A surface built mostly from helices poses a mixed chemical problem: greasy side chains lie beside polar and charged ones, and a binder must cover the former without stranding the latter away from water. Here that surface belongs to a bacteriohemerythrin from Burkholderiales, and the binder is a 72-residue miniprotein with two helices. All structures and binding outcomes below are computer predictions, not measurements.

Target: MTTSLRQPRHSVVDWSDAHALGLEEIDAQHRLLFDLINDLWHHLVRRSARTDVQATLTALERCALSHFATEETFMRVTGYPHLAAHMAEHADFVDRIGREKTAVMRDQPLSFDLLSYLKGWLSDHILRADADFTRMARIAHGALASPHTSEPPSPSFWQRLRGWW

Starting binder: MKLSKKERKKVIRKILRLFKKYHKKQEKNFEELKKEIGKKNPELRKIIKRLRKSFGKHHEKHMKEGREELKR

Here is the predicted structure of the unmutated complex.
Amino acid sequence: MTTSLRQPRHSVVDWSDAHALGLEEIDAQHRLLFDLINDLWHHLVRRSARTDVQATLTALERCALSHFATEETFMRVTGYPHLAAHMAEHADFVDRIGREKTAVMRDQPLSFDLLSYLKGWLSDHILRADADFTRMARIAHGALASPHTSEPPSPSFWQRLRGWW
Amino acid sequence: MKLSKKERKKVIRKILRLFKKYHKKQEKNFEELKKEIGKKNPELRKIIKRLRKSFGKHHEKHMKEGREELKR
Repeated sequence: MTTSLRQPRHSVVDWSDAHALGLEEIDAQHRLLFDLINDLWHHLVRRSARTDVQATLTALERCALSHFATEETFMRVTGYPHLAAHMAEHADFVDRIGREKTAVMRDQPLSFDLLSYLKGWLSDHILRADADFTRMARIAHGALASPHTSEPPSPSFWQRLRGWW
Repeated sequence: MKLSKKERKKVIRKILRLFKKYHKKQEKNFEELKKEIGKKNPELRKIIKRLRKSFGKHHEKHMKEGREELKR
């Protein structure tokens, strides 16, 4: 409950246990993407120099691209039926960051609307779209493994492939 | 419908090669990002370092599990 910032009236959605998909490394990456968005919030409140804002935007863009490519690779190899829609959501997020980078390069201040969008987008995407992939991976694993009544652990990529041959 | 043991191993090797290529690209991107950010924002550097570590652990896990699949 630190207080380096004195006056926030409204909090934006932060990472919480509700965002946990049960995929340890993916969950860790989601937490860290929230951390990058929170770093942008700090820059907005502190009115940080353009170079500091641009560094965080660049980090967010490149880290998000790497994270999304990891997800998309798994979805492609596993045959996830909603890959195209999922990639479109990823592209929208990256495009919005890119537009803000351009605006900041042109000496426009960091946008509160961007930060609100980014936090909301990331939270919704995890809770809805990434959860759909995780749910479908569990169903495919269970259908190939055996009948059961309890929810199995999230299968690894290789465990899913083993069930297909 | 079912792959032979030989066909399965061929597919696994292709996937492992794809993961290696992808990991190289991720590492290159993190090295470039590290250079661009420099040392002037320690909290940002901490977040990036943790992300890079997470991607590395993810890669190592999948390579290890993939090699075990080759033994089956």

Each design is made from the template, the best binder so far, and compared with it. The starting binder has no reliable placement on the target, so its contacts cannot be assigned.

The first design combines F to A at position 19, in helix 1, with F to M at position 55, in helix 2. It is expected to be a weaker binder. Both mutations remove an aromatic ring, but their effects cannot be separated.

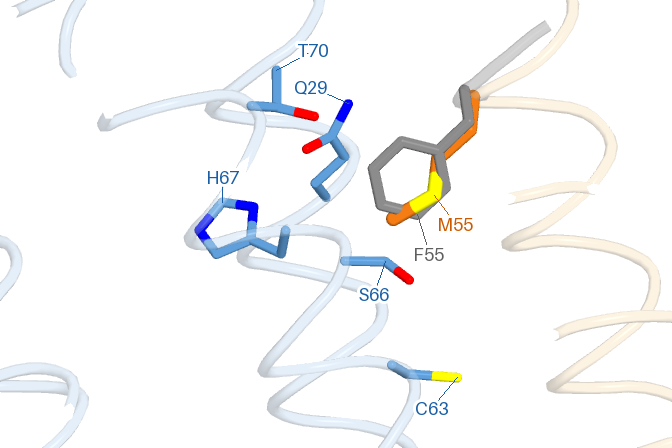
F to M at position 55 near target Q29, S66 and H67, with the old side chain gray, the new one orange and target residues blue. Here and below, any dashes link polar atoms that lie close in one sampled model; the description keeps to bonds found in a majority of the models.

Next come N to V at position 41, in the connecting loop, and R to M at position 50, in helix 2. Together they are expected to reduce affinity. Both trade polar groups for hydrophobic ones, with no dependable contacts to explain the loss.

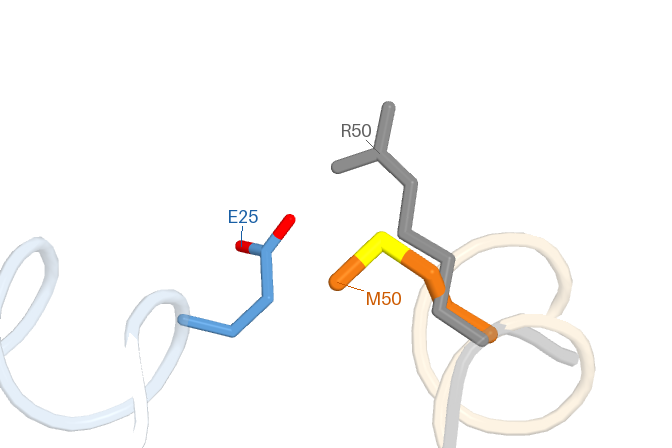
R to M at position 50 near target E25, with the old binder superimposed on the new pose.

H to D at position 62 puts an acid in helix 2, and the modelled interface deteriorates. Aspartate's low helix propensity or its charge could be responsible.

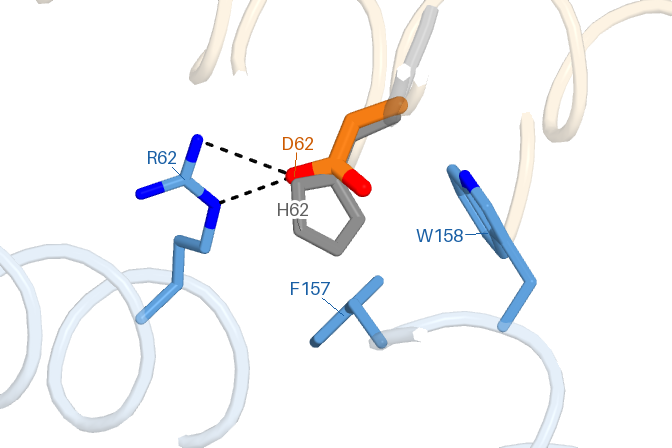
H to D at position 62 near target R62, F157 and W158, with the old binder overlaid on the new pose.

Pairing E to H at position 32, in helix 1, with R to Q at position 72, the C-terminus, replaces charged residues. A weaker binder is expected, for no clear structural reason.

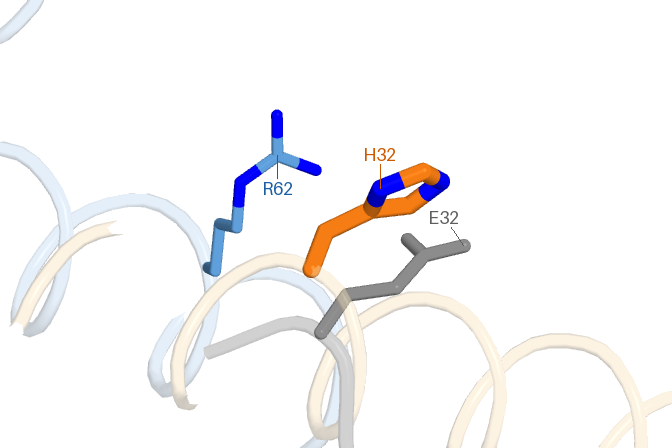
E to H at position 32 beside target R62.

L to A at position 18 trims a side chain on helix 1. Predicted affinity is about the same, and the binder still has no settled position.

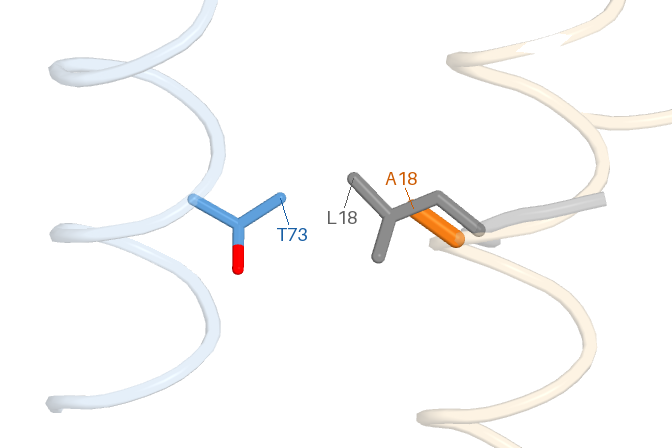
L to A at position 18 beside target T73.

I to W at position 37 adds bulk near the end of helix 1. This is expected to reduce affinity. The indole may be hard to accommodate, though the placement is too uncertain to tell.

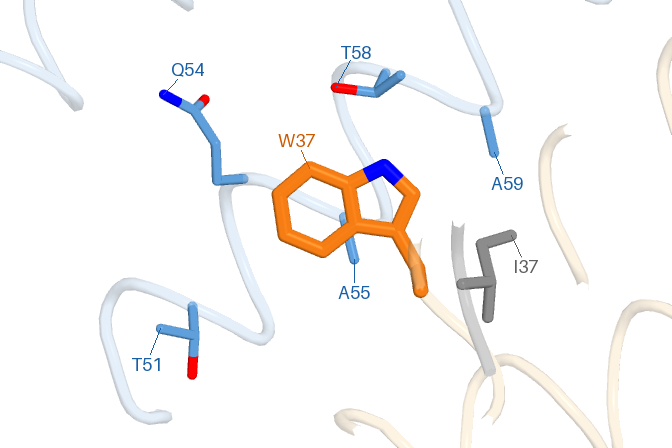
I to W at position 37 near target A55, T58 and A59.

Still on the starting sequence, the next mutation is H to Q at position 58, in helix 2. The modelled interface improves greatly, and this becomes the template. The binder now has a defined placement, with its Q58 resting against target E25 and hydrogen bonding to target Q29. A flexible amide probably meets this polar patch more easily than an imidazole ring does.

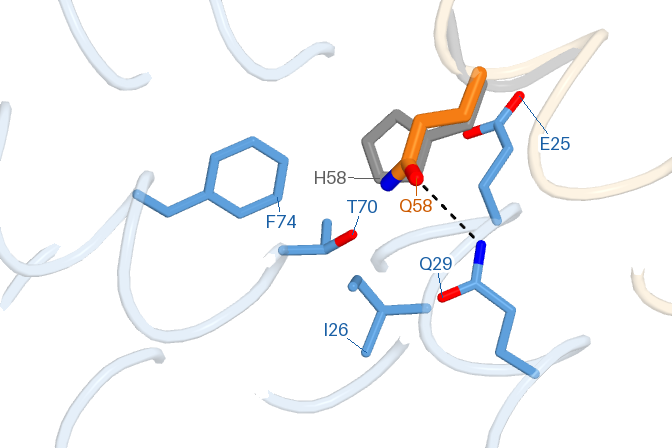
H to Q at position 58 near target E25, Q29 and F74.

Y to L at position 22 replaces a helix 1 tyrosine that lies against target A69 and T70 and hydrogen bonds to T70 and the S66 backbone. It is expected to enhance affinity greatly and is carried forward. Leucine keeps the packing, while binder Q26 takes up the bond to the S66 backbone and binder I37 reaches target A55. The smaller side chain plausibly lets the helix seat better over these short target residues.

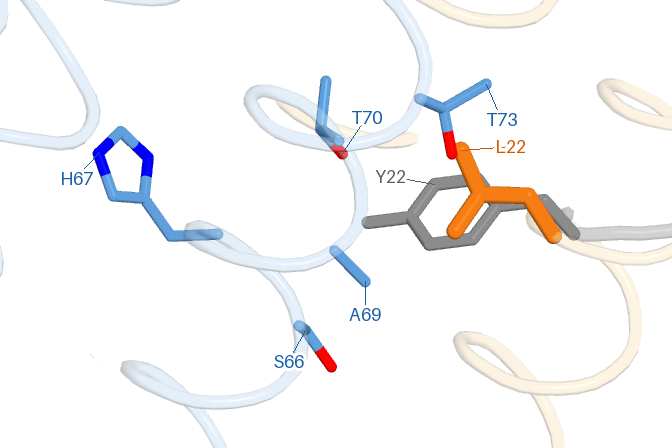
Y to L at position 22 near target S66, A69 and T70.

In helix 2, I to K at position 47 changes a residue touching target L32, D35 and L36. The design is expected to be a far weaker binder. Lysine forms a salt bridge with target D39 but leaves both leucines, and binder F30, L44 and S54 lose contacts too. The ion pair apparently cannot repay the cost of bringing a charge to this hydrophobic edge.

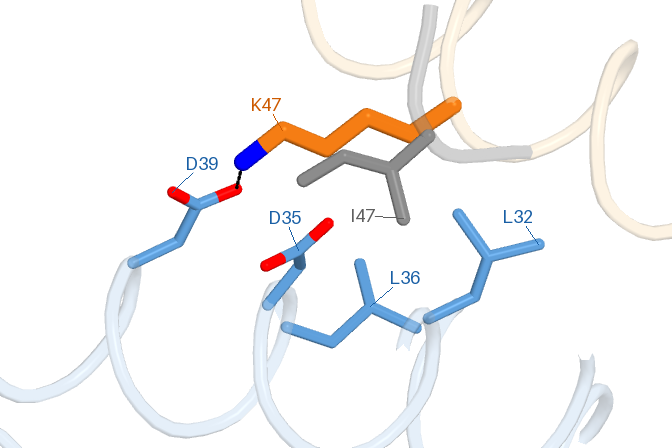
I to K at position 47 near target L32, D35, L36 and D39.

F to M at position 55, now alone, removes a ring lying against target Q29, S66 and H67. Expected affinity hardly moves, and the template stays. Methionine touches the same residues, suggesting that aromaticity is unnecessary here.

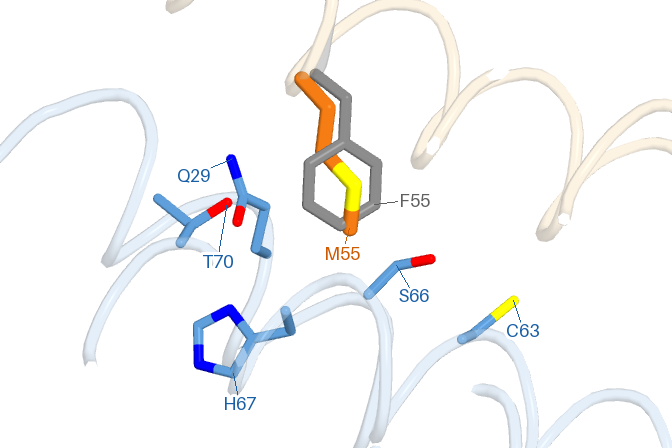
F to M at position 55 near target Q29, S66 and H67.

Another design joins I to A at position 47 with L to I at position 51, a turn further along, where leucine contacts target Q29, L32 and C63. The modelled interface holds level, and neither mutation is kept. Binder A47 has no lasting contact, while I51 touches target L32, L36 and C63. Either the isoleucine at 47 is dispensable or its new neighbour compensates by covering L36.

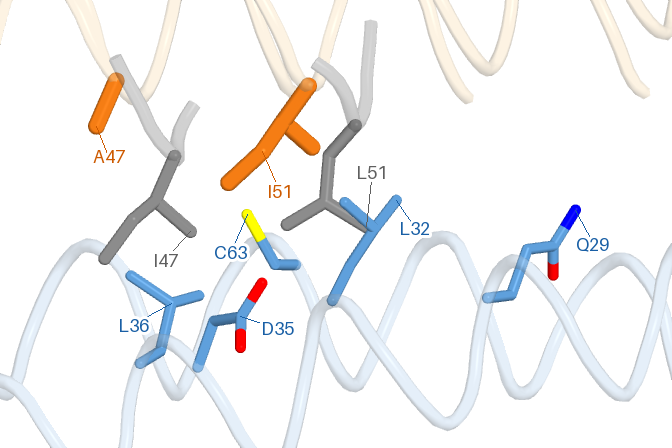
L to I at position 51 and I to A at position 47 near target L32, L36 and C63.

V to A at position 11, in helix 1, comes with F to L at position 55. The valine touches target W165, and the phenylalanine target Q29, S66 and H67. The result is expected to be a stronger binder and becomes the template. Binder A11 only grazes W165 and L55 retains just Q29, while binder F30 shifts from target C63 to S66 and L51 from target Q29 to L33. Reduced bulk may allow better repacking, but neither mutation can be credited alone.

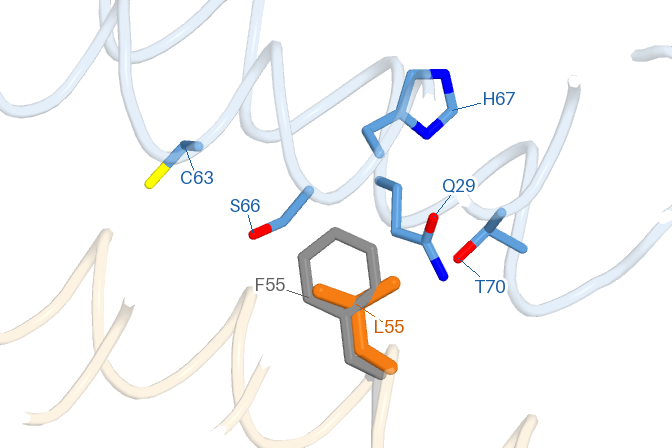
F to L at position 55 near target Q29, C63, S66 and H67.

Q to I at position 26 replaces the helix 1 amide that hydrogen bonds to target T70 and the S66 backbone. Predicted affinity is essentially unchanged, so glutamine stays. Isoleucine still rests on S66, and binder E32 gains a salt bridge to target R62. The hydrogen bonds may be worth little once desolvation is paid for.

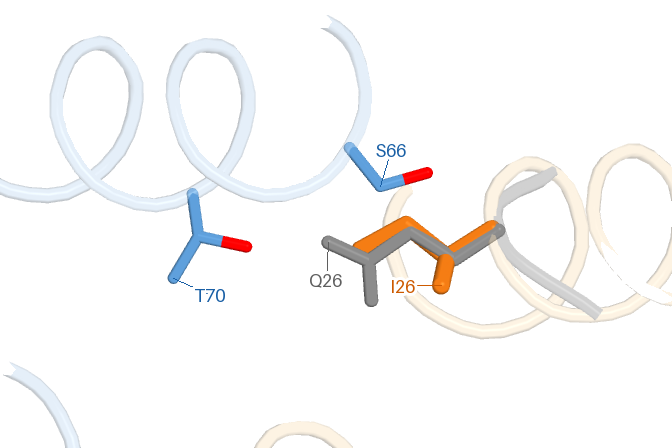
Q to I at position 26 beside target S66 and T70.

Late in helix 2, E to Y at position 69 alters a residue that touches target W158 and pairs with the charge of target R162. The modelled interface is about as good as before, and the template stands. Tyrosine lies against target W158 and W165, and binder E65 gains a hydrogen bond to target S156, perhaps offsetting the lost salt bridge.

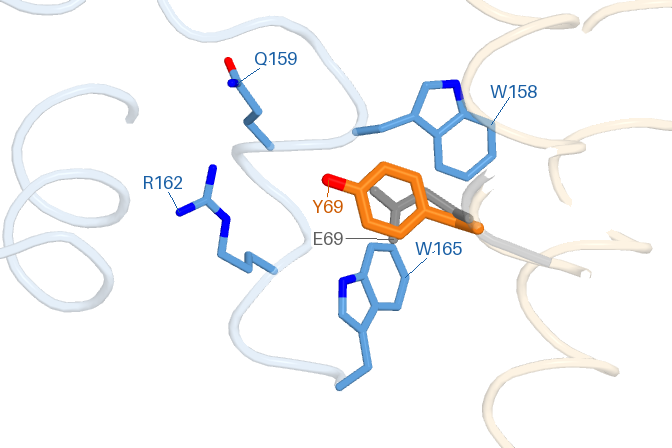
E to Y at position 69 near target W158, R162 and W165.

H to F at position 62 swaps a ring that contacts target F74 and F157, in a residue that also makes a backbone hydrogen bond with target W158. Little change in affinity is expected, and histidine is retained. Phenylalanine preserves these interactions and adds packing against W158, but binder F19 moves off F157 and W158 onto target V77. The two binder rings may be competing for one surface.

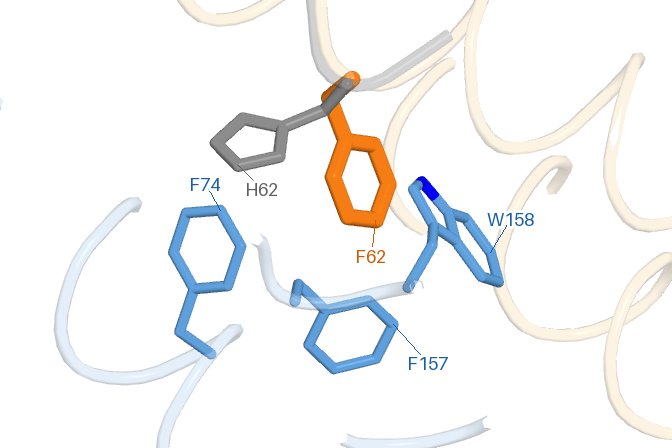
H to F at position 62 among target F74, F157 and W158.

L to Y at position 22 and Q to H at position 58 restore the original residues. In the template, the leucine covers target A69, T70 and T73, and the glutamine touches target E25 and F74 while bonding to Q29. The modelled interface deteriorates. Tyrosine keeps only T73, and histidine adds target I26 but loses the Q29 hydrogen bond. This agrees with the earlier single mutations, though the loss cannot be apportioned.

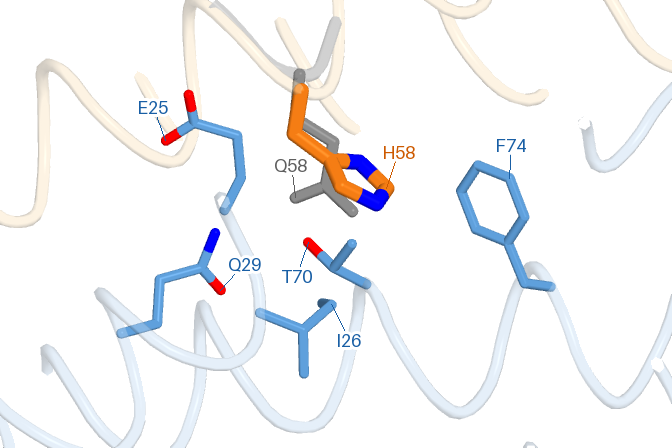
Q to H at position 58 near target E25, I26, Q29 and F74.

I to K at position 47 returns on the current template, where isoleucine still meets target L32, D35 and L36. It is expected to reduce affinity. Lysine keeps L32 and forms salt bridges with target D35 and D39, yet gives up L36, while binder Q26, F30 and L44 lose packing. Satisfying the charge seems to unsettle the fit elsewhere.

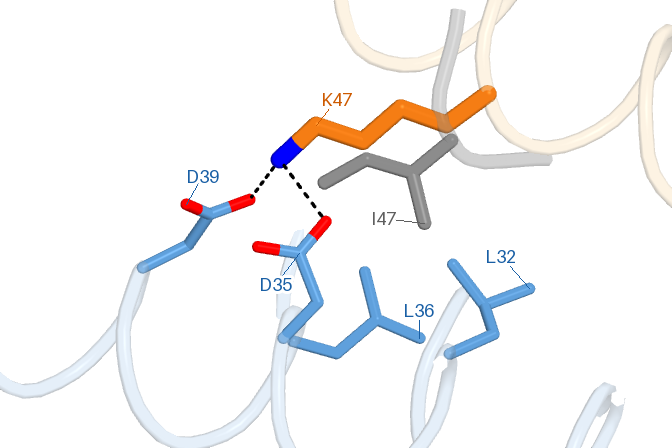
I to K at position 47 near target L32, D35, L36 and D39.

The best design overall carries V to A at position 11, Y to L at position 22, F to L at position 55 and H to Q at position 58. It has a confidently modelled interface and is expected to be a far stronger binder than the start.

Its sequence is: MKLSKKERKKAIRKILRLFKKLHKKQEKNFEELKKEIGKKNPELRKIIKRLRKSLGKQHEKHMKEGREELKR

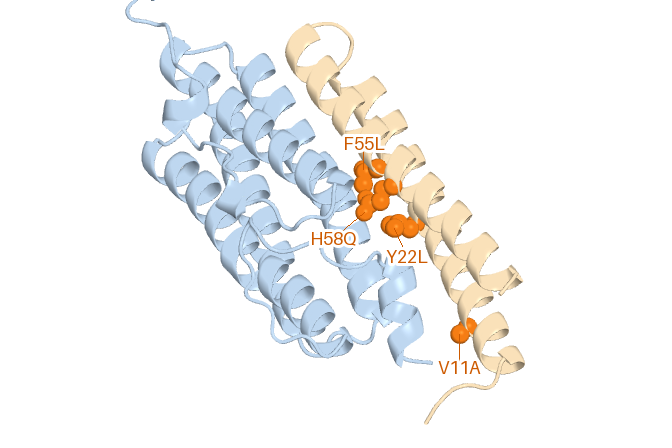
The whole complex, with the target pale blue, the binder pale orange and side chains that differ from the start as orange spheres.

Against this target, the predictions most clearly favor a compact aliphatic side chain at binder position 22, over target A69, T70 and T73, and glutamine at 58, bonding to target Q29. Smaller residues at 11 and 55 are favored as a pair. In the model, binder I12, I15, F19 and H62 cover the aromatic patch of target F74, F157, W158 and W165, while binder I47 and L51 cover target L32, L33 and L36, though not all were tested individually.

Binder position 26 tolerates glutamine or isoleucine, 62 histidine or phenylalanine, and 69 glutamate or tyrosine. The predictions disfavor tyrosine at 22, histidine at 58 and lysine at 47, despite its salt bridges. They also disfavor tryptophan at 37 and aspartate at 62, though these were tried only on the starting binder. Overall, they favor side chains that let both helices sit snugly over those that gain a polar contact at the expense of packing.